# Redesigning a Helical Minibinder Against a Sulfur Carrier Subunit

A methionine sets the character of this binding site: it sits in a strand, its flexible, greasy side chain open to a partner, with charged loops not far away. It belongs to the molybdopterin synthase sulfur carrier subunit from Anaerolineae, the target here. The binder is a 71-residue helical protein. Every structure and every outcome below is computed; nothing was measured.

Target sequence: MKIKVTLYYHLKEKAGTGSLEIDVPEKATIKDLKGMLEARFPALRTHLDNIMILMDKKIVLDEDVLKENAEVAFLTPVGGG

Starting binder sequence: MSERDRRIYDTAMRQLELAKRFRPDLSPEIVSRIDTALRLLRASADNASPEELERIFDLAVDVLLAVHKQQ

A model of the two together, with the target as the first chain:
């Protein structure tokens, strides 16, 4: 299923993009999505821990299941200028 | 409040506090919105209904998205 991902600040810099679409398995969780992003963008490793994650503008937790065509944003606590 | 709501609450509080502490470049309007969200979160910790918490969480999300878009 397709997931739209938005990355801000240093995450955007490390991944080389602020927006992407990624295909995930059915019933994949936020934790699964983090692992897939880290595999695709190794520079993100360790940078997705302890950050706020939004799915369709709602705060979600690692164990939450992704929805088809969800928009997932990764917000860092401290950004660069 | 439920364990899930408490974890969400803690995440929102932390992000708002860090934004206020480490983003002196934020406009006065956004700083005021951060302060409002923090005040509402603190007042709701033990007393808010799930529906009130959801509205406050939505407010916090809107503010934090604005912070992240301001650069």
């Amino acid at each position: 299923m397709k997931i739209k991902v938005t990355l801000y600040y240093h995450l955007k810099e490390k991944a080389g993009t602020g927006s992407l679409e990624i295909d995930v398995p059915e019933k994949a969780t936020i934790k699964d999505l983090k692992g897939m992003l880290e595999a695709r963008f190794p520079a993100l490793r360790t940078h997705l821990d302890n950050i706020m994650i939004l799915m369709d503008k709602k705060i979600v937790l690692d164990e939450d299941v992704l929805k088809e065509n969800a928009e997932v944003a990764f917000l860092t606590p401290v950004g660069g200028g | 409040m439920s364990e899930r709501d408490r974890r969400i609450y803690d995440t929102a509080m932390r992000q708002l506090e860090l934004a206020k502490r480490f983003r002196p470049d934020l406009s006065p309007e956004i700083v005021s919105r951060i302060d409002t969200a923090l005040r509402l979160l603190r007042a709701s910790a033990d007393n808010a209904s799930p529906e009130e918490l959801e509205r406050i969480f939505d407010l916090a999300v809107d503010v934090l998205l604005a912070v992240h878009k301001q650069q």

The methionine is target Met52. In the starting model, binder helices 1 and 3 cover it and its surroundings: Leu54, Ile59 and Leu75 are greasy, Tyr8 and Tyr9 aromatic, Lys57 and Lys58 positive, Glu63 and Asp64 negative. Each round below tests mutations on the parent sequence, meaning the best design so far.

## Round 1: Ile30Leu/Leu38Met

It is Ile30Leu/Leu38Met whose consequences for binding are reported here: predicted binding holds, and the parent sequence is kept. Both positions lie in binder helix 2, and neither side chain has a steady target contact before or after. The swaps exchange one greasy residue for another away from the interface, which probably explains the small effect.

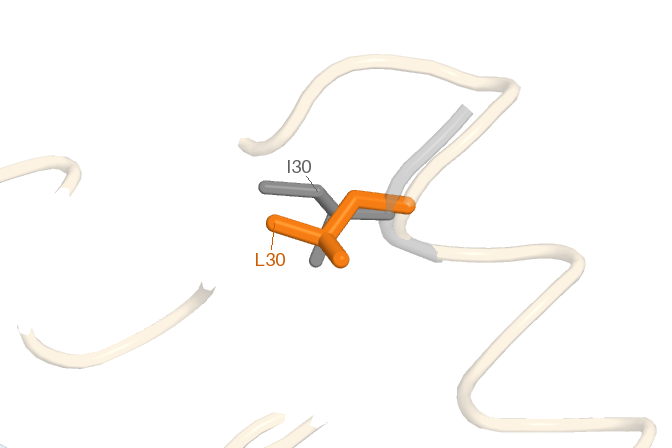
Ile30Leu on the binder, old side chain gray and new one orange, with no target residue close enough to be drawn in blue. In every panel, a dashed line is a polar contact in that particular model; some don't hold up in repeat predictions, and the text doesn't count them.

## Round 2: His68Phe/Gln71Tyr

Incorporating His68Phe/Gln71Tyr is predicted to reduce affinity, so the parent sequence stays. In helix 3, His68 lies against target Tyr8, Tyr9 and Leu75, and its side chain hydrogen-bonds to the backbone of Thr76. Phe68 keeps the greasy contacts and adds Thr76 and Pro77, but cannot make that hydrogen bond. Tyr71 gains contact with Tyr9, where Gln71 had none. Added aromatic surface apparently does not repay the lost polar contacts, which also include the Gln15 bond to the Leu75 backbone.

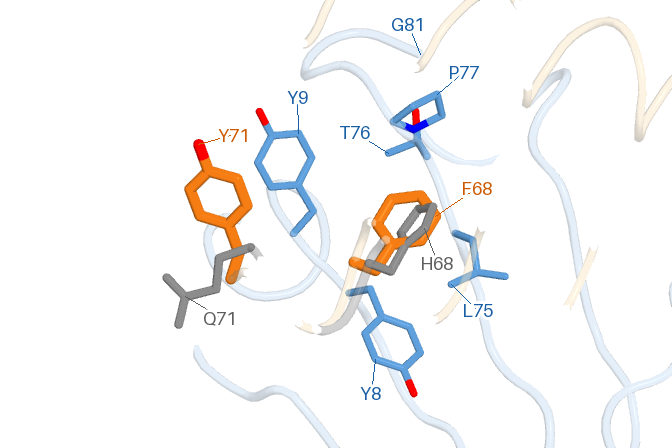
His68Phe and Gln71Tyr beside target Tyr8, Tyr9, Leu75, Thr76 and Pro77.

## Round 3: Gln15Val/Glu54Met

For the Gln15Val/Glu54Met variant, the predicted affinity declines, and the parent sequence is retained. Gln15, in helix 1, touches target Met52 and Pro77 and hydrogen-bonds to the Leu75 backbone; Val15 keeps only Pro77. In helix 3, Glu54 forms a salt bridge with Lys58, while Met54 merely grazes that lysine. Both mutations replace a polar or charged group with a greasy one, a likely cost, though the round cannot divide it between them.

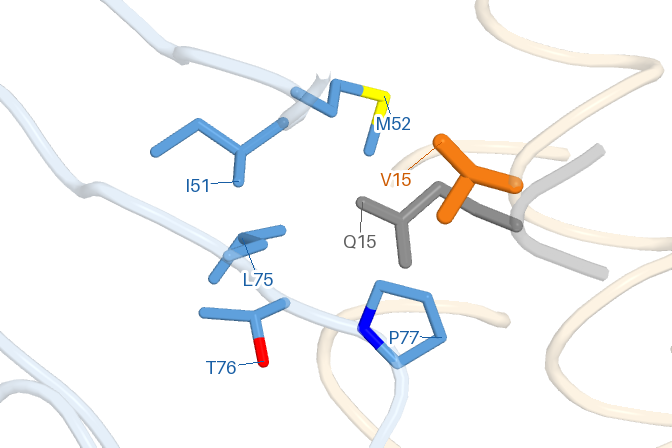
Gln15Val beside target Met52, Leu75 and Pro77.

## Round 4: Arg7Met/Ile8Phe

Model output for Arg7Met/Ile8Phe: strongly impaired binding to the target. The parent sequence remains. Arg7 rests on target Leu61 and pairs with Glu63; uncharged Met7 loses the salt bridge and most of the Leu61 contact. Next to it, Ile8 covers Ile59 and Leu61, whereas Phe8 covers Met52 and Ile59. Gln15 also loses Met52, and Leu18 loses Pro77. The missing positive charge is a plausible part of the damage, but the larger ring at position 8 may contribute too.

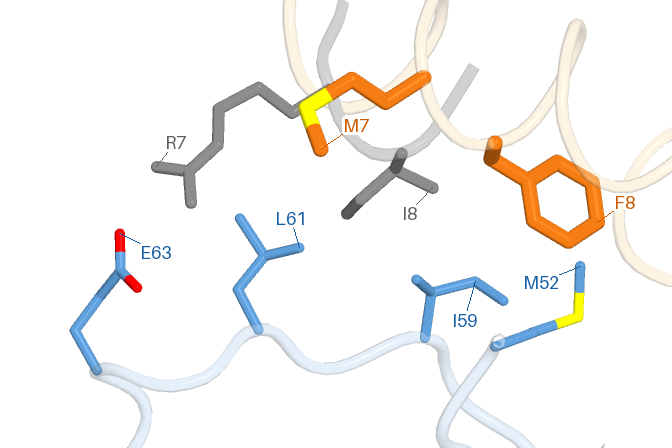
Arg7Met and Ile8Phe beside target Met52, Ile59, Leu61 and Glu63.

## Round 5: Phe22Leu/Leu65Glu

Phe22Leu/Leu65Glu weakens predicted binding, leaving the parent sequence in place. Leu22 still meets target Val78, as Phe22 did. At position 65, in helix 3, leucine sits against Leu54 and Leu75; Glu65 keeps Leu54, drops Leu75 and gains a salt bridge with Lys57. The new charge pair seems not to compensate for placing a charged group among greasy neighbors. Hydrogen bonds from Arg14 and Gln15 to the target backbone also disappear.

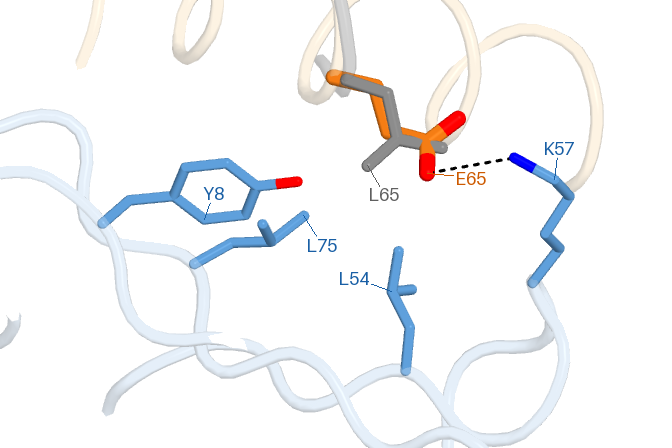
Leu65Glu beside target Leu54, Lys57 and Leu75.

## Round 6: Leu65Phe/Gln71Arg

Leu65Phe/Gln71Arg in the binder, when compared with the parent sequence, produces looser predicted binding and is not carried forward. Phe65 holds on to target Leu54 and Leu75 and adds Tyr8, while residue 71 has no steady contact in either form. Elsewhere, Gln15 loses its bond to the Leu75 backbone and Val61 loses Lys57. The bulkier ring may disturb its surroundings, but the direct contacts alone do not explain the decline.

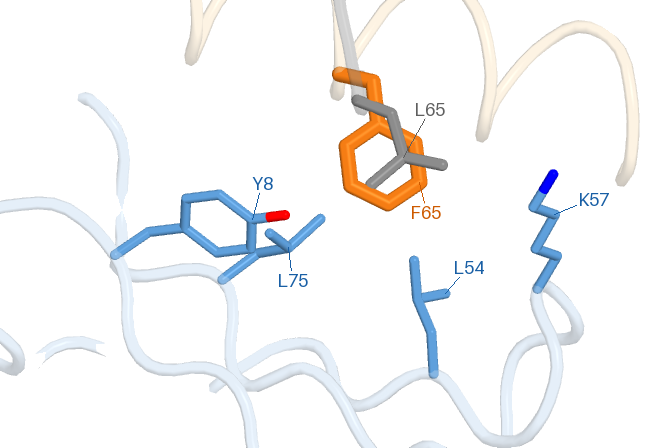
Leu65Phe beside target Tyr8, Leu54, Lys57 and Leu75.

## Round 7: Ala12His/Lys69Leu

It is Ala12His/Lys69Leu whose consequences for binding are reported here: predicted binding worsens by a large margin, and the parent sequence stands. Ala12, in helix 1, only brushes target Ile59, while His12 presses against it. Lys69 and Leu69 both sit at the edge of the tyrosine pair. Around them, Arg14 loses its bond to the Asn50 backbone, and Gln15 trades Met52 and the Leu75 backbone for the Val78 backbone. A larger side chain at position 12 may shift helix 1, though the pairing leaves this unproven.

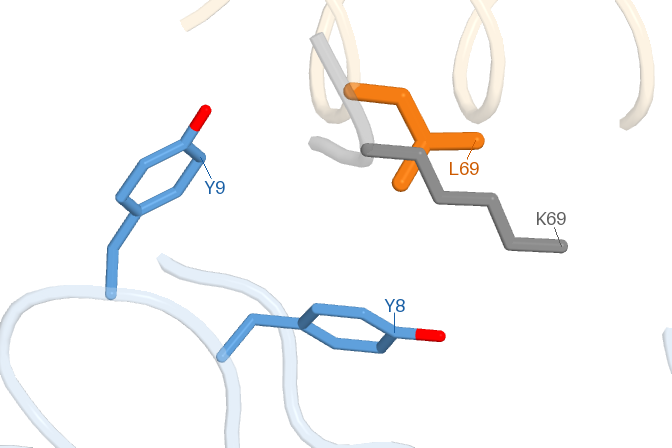
Lys69Leu beside target Tyr8 and Tyr9.

## Round 8: Gln15Arg/Lys69Ala

Incorporating Gln15Arg/Lys69Ala is not expected to alter affinity appreciably, so the parent sequence is unchanged. Arg15 retains target Met52 and Pro77 but hydrogen-bonds to the backbone of Asn50 instead of Leu75, just as Arg14 loses its own bond to Asn50. Ala69 makes only slight contact with Tyr9, much as Lys69 did with Tyr8. One polar contact replacing another could account for the near tie.

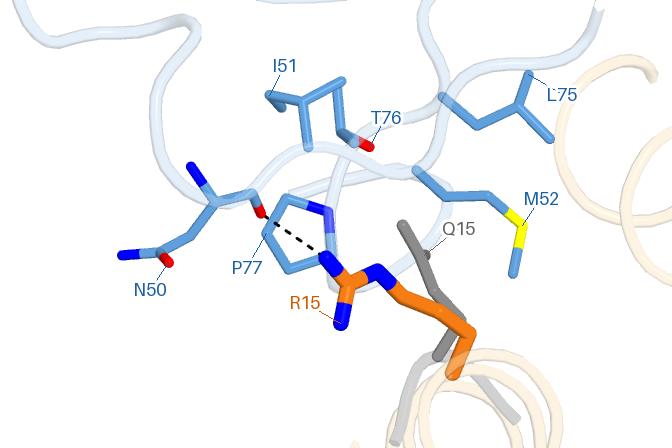
Gln15Arg beside target Asn50, Met52, Leu75 and Pro77.

## Round 9: Ala12Trp/Val61Leu

For the Ala12Trp/Val61Leu variant, the predicted affinity declines sharply, and the parent sequence is kept. Trp12 lies against target Met52 and Ile59, far more contact than Ala12 makes. In helix 3, Val61 touches Leu54, Lys57 and Ile59, but Leu61 of the binder keeps only Leu54. Arg14 and Gln15 lose their backbone hydrogen bonds, and Leu18 loses Pro77. Crowding from the two larger side chains is a reasonable inference; neither can be blamed alone.

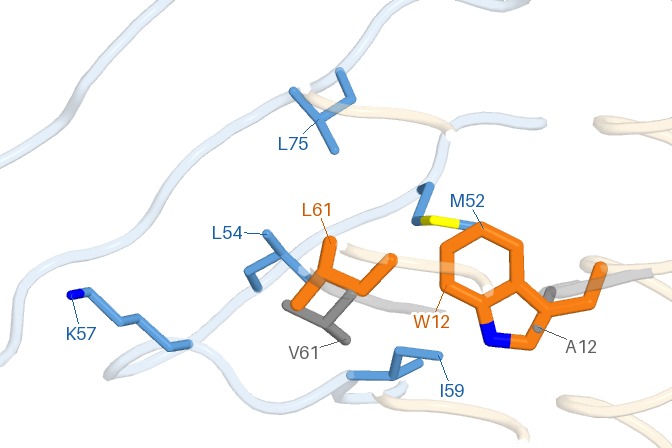
Ala12Trp and Val61Leu beside target Met52, Leu54, Lys57 and Ile59.

## Round 10: Leu64Gln/Leu65Ala

Model output for Leu64Gln/Leu65Ala: impaired binding to the target. The parent sequence persists. Gln64 still rests on target Met52, as Leu64 does, but offers it a polar group. Ala65 has no steady contact, where Leu65 reached Leu54 and Leu75. Less greasy surface over this patch is the likeliest reason, with the two shares unresolved.

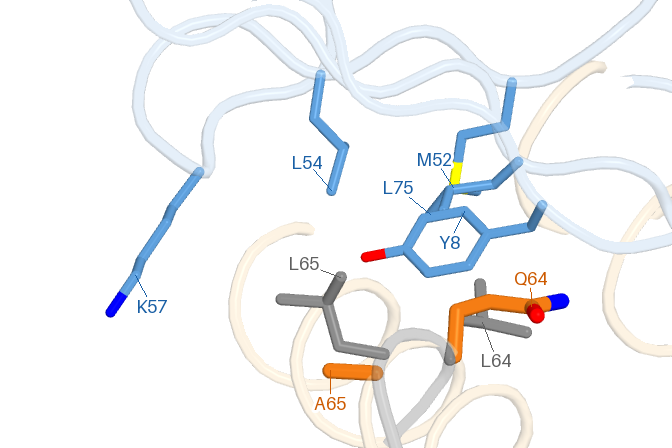
Leu64Gln and Leu65Ala beside target Met52, Leu54 and Leu75.

## Round 11: Arg4Gln/Leu65Val

Arg4Gln/Leu65Val weakens predicted binding, and the parent sequence goes on unchanged. Arg4, near the start of helix 1, forms a salt bridge with target Asp64; Gln4 has no charge and settles on Leu61 instead. Val65 is shorter than leucine, grazing Leu54 and losing Leu75. Lost charge pairing and lost greasy contact both fit the result, and the round does not separate them.

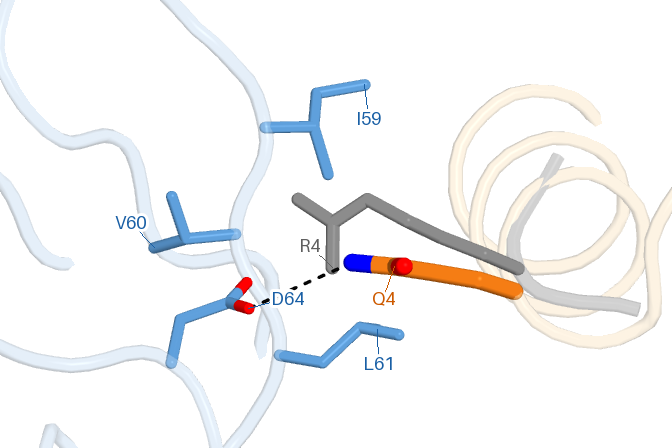
Arg4Gln beside target Leu61 and Asp64.

## Round 12: Ile8Lys/Leu64Val

Ile8Lys/Leu64Val in the binder, when compared with the parent sequence, produces tighter predicted binding, and both mutations enter the new parent sequence. Lys8 stays on target Ile59 but gives up the Leu61 contact that Ile8 had. Val64 keeps Met52. Nearby, Arg4 adds a salt bridge with Glu63, and Phe57 reaches Ile59. A positive charge at position 8 may suit this acidic neighborhood, although Lys8 itself forms no modelled salt bridge, and the contribution of Val64 is unknown.

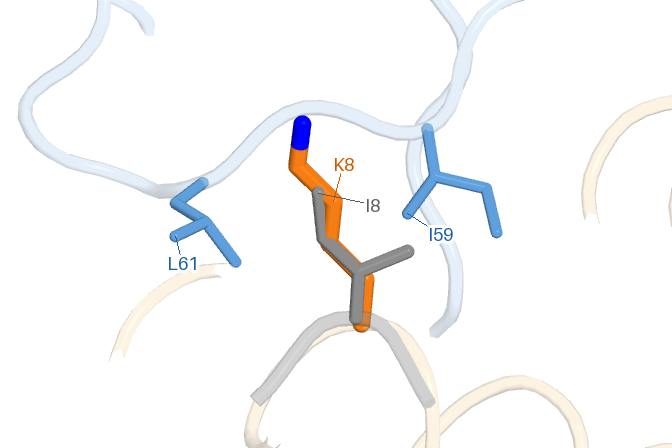
Ile8Lys beside target Ile59 and Leu61.

## Round 13: Arg14His/Phe22Asn

It is Arg14His/Phe22Asn whose consequences for binding are reported here: predicted binding worsens, and the mutations are dropped. The side chain of Arg14 hydrogen-bonds to the backbone of target Asn50; His14 loses this and just reaches Pro77. Phe22 has no steady contact in the current parent, and Asn22 only skims Val78 and Gly79. The lost hydrogen bond is the clearest change in the contacts, though not an isolated one.

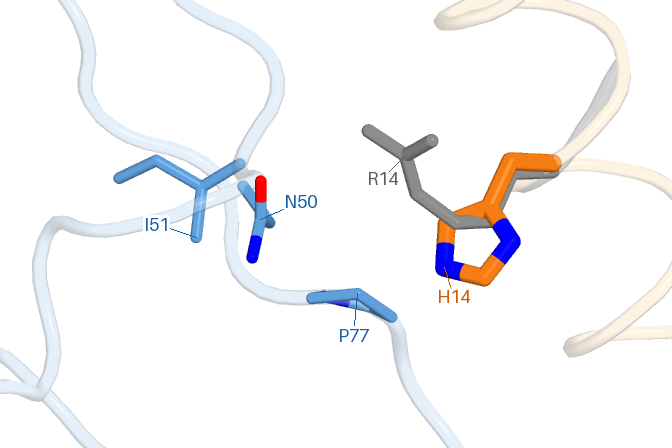
Arg14His beside target Asn50 and Pro77.

## Round 14: Arg4Ile/Arg7Glu

Incorporating Arg4Ile/Arg7Glu is predicted to reduce affinity, and the parent sequence is kept. Arg4 pairs with target Glu63 and Asp64, and Arg7 with Glu63, both also touching Leu61. Ile4 and Glu7 preserve the Leu61 contact but none of the salt bridges. Lys8 gains a hydrogen bond to the Ile59 backbone. Removing two positive charges, and adding a negative one, beside acidic residues is probably unfavorable.

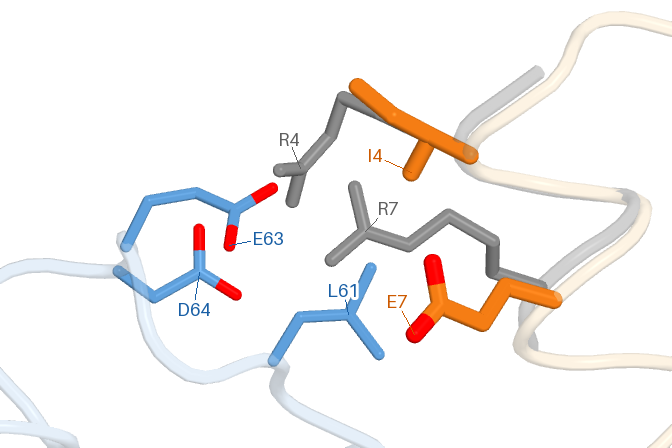
Arg4Ile and Arg7Glu beside target Leu61, Glu63 and Asp64.

## Round 15: Glu54Ile/Leu65Arg

For the Glu54Ile/Leu65Arg variant, the predicted affinity declines, so the parent sequence survives. Ile54 replaces the salt bridge to target Lys58 with a glancing touch. Arg65 still meets Leu54 but loses Leu75 and comes close to Lys57, which carries the same charge. Val64 picks up Leu75. Both mutations make the charge match worse, a likely joint cause.

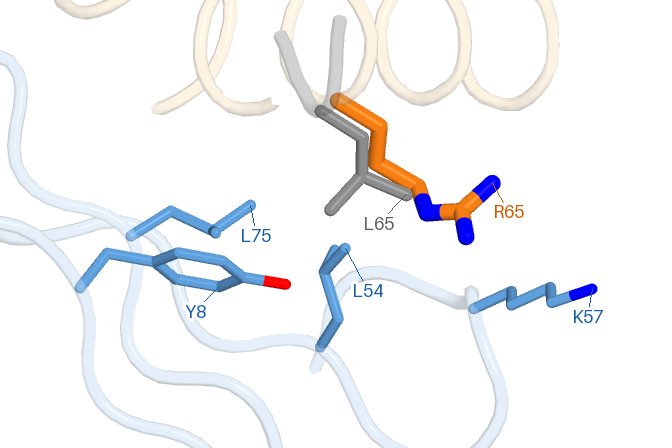
Leu65Arg beside target Leu54, Lys57 and Leu75.

## Round 16: Gln15His/Glu54Thr

Model output for Gln15His/Glu54Thr: essentially unaltered binding to the target. The parent sequence is not replaced. In the parent, Gln15 touches target Met52 and bonds to the Leu75 backbone; His15 keeps both and adds Ile51 and Pro77. Thr54, however, loses the salt bridge with Lys58, and the backbone of Val67 loses its hydrogen bond to Tyr9. Gains at position 15 may offset losses elsewhere, but this remains a guess.

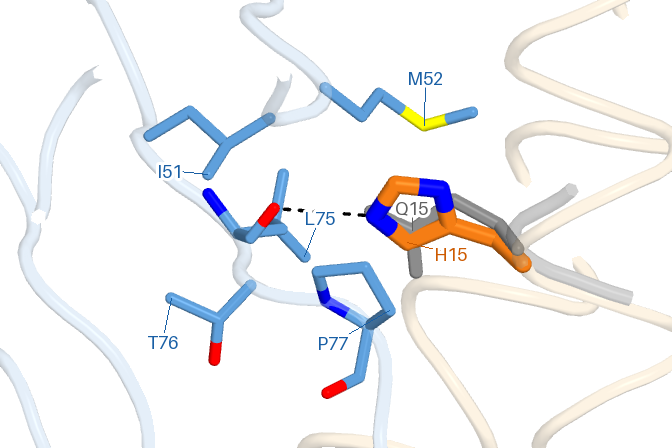
Gln15His beside target Ile51, Met52, Leu75 and Pro77.

## Round 17: Arg7Glu/Phe57Leu

Arg7Glu/Phe57Leu weakens predicted binding, and the parent sequence holds its place. Glu7 stays on target Leu61 but loses the salt bridge with Glu63, now facing a like charge. In helix 3, Phe57 rests on Ile59, which Leu57 scarcely reaches. Charge repulsion and reduced greasy contact are both plausible contributors.

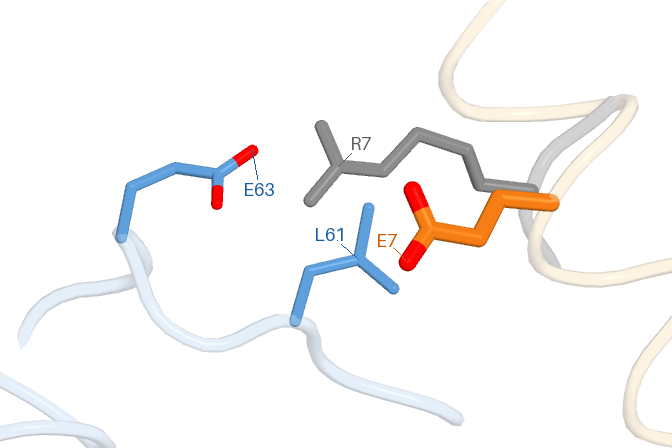
Arg7Glu beside target Leu61 and Glu63.

## Round 18: Gln15His/Val61Ala

Gln15His/Val61Ala in the binder, when compared with the parent sequence, produces tighter predicted binding, and both mutations are carried forward. His15 again spans target Ile51, Met52 and Pro77, and its side chain hydrogen-bonds to the backbones of Met52 and Leu75. Ala61 is smaller than valine yet still touches Leu54 and Ile59. Arg14 gains Pro77, Val64 gains Leu75 and Leu65 gains Tyr8, while Leu18 loses Pro77 and Phe57 loses Ile59. The broader contact of His15 probably helps; how much Ala61 adds is unresolved.

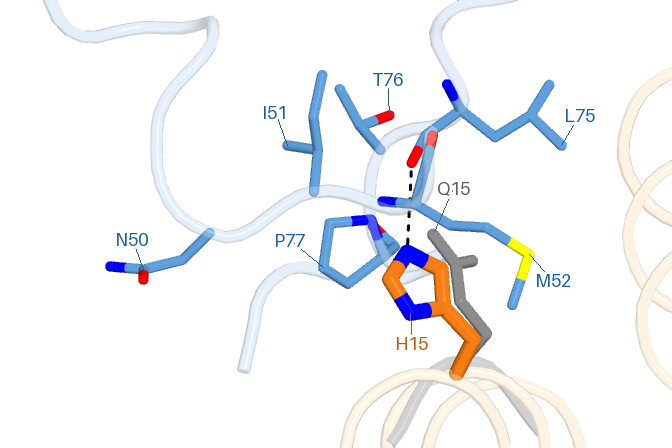
Gln15His beside target Ile51, Met52, Leu75 and Pro77.

## Round 19: Arg7Lys/Phe57Gly

It is Arg7Lys/Phe57Gly whose consequences for binding are reported here: predicted binding worsens greatly, and the parent sequence is retained. Lys7 keeps its positive charge and target Leu61, but not the salt bridge with Glu63. Position 57 has little contact with Ile59 either way. Contacts from Arg14 to Pro77 and from Gln71 to Tyr9 vanish. Glycine tends to loosen helices, which may add to the loss, though the contacts cannot settle it.

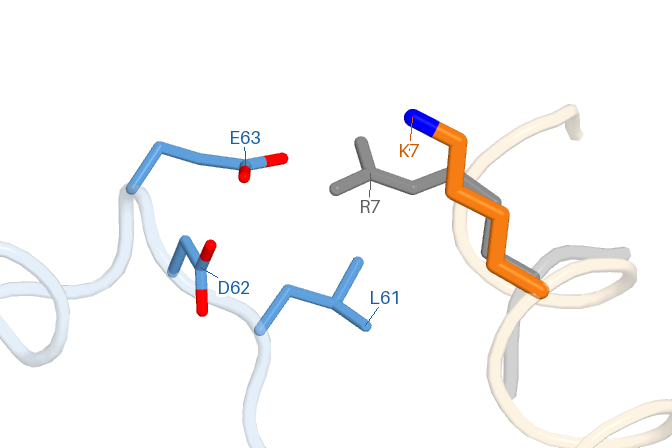
Arg7Lys beside target Leu61 and Glu63.

## The Final Design

The best predicted design is the parent sequence from Round 18, carrying Ile8Lys/Gln15His/Val61Ala/Leu64Val relative to the start.

Final binder sequence: MSERDRRKYDTAMRHLELAKRFRPDLSPEIVSRIDTALRLLRASADNASPEELERIFDLAADVVLAVHKQQ

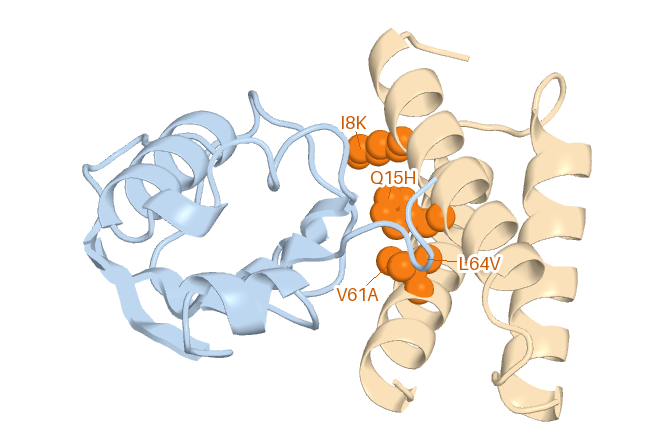
The whole final complex, target pale blue and binder pale orange, with the side chains that differ from the start as orange spheres.

## What This Target Wants From a Binder

The predictions favor positive charge at the start of helix 1, facing target Glu63 and Asp64. Arginine serves at positions 4 and 7, and every replacement tried there accompanied a decline, even lysine at 7. Lysine at 8 belongs to an improved pair, whereas phenylalanine there came with a large loss.

Farther along helix 1, position 12 appears to need a small residue: histidine and tryptophan both gained contact in variants that fared far worse. Position 15 favors a polar side chain that can reach the target backbone around Met52 and Leu75. Histidine appeared in one tie and one improvement, arginine in a tie and valine in a decline. Arginine at 14 is best kept for its bond to Asn50.

On helix 3, leucine at 65 suits the greasy patch of Leu54 and Leu75; shorter, aromatic and charged substitutes all came with losses. Compact valine at 64 and alanine at 61 belong to improved pairs. Histidine at 68 combines contact with the tyrosines and a hydrogen bond to Thr76. Glutamate at 54 matches Lys58, though threonine there came with a tie, so this need is less certain.

The predictions advise against burying charge in the greasy patch, placing negative charge beside the acidic loop, or adding bulk merely to gain contact. Because every round changed two residues, these lessons about single positions remain inferences.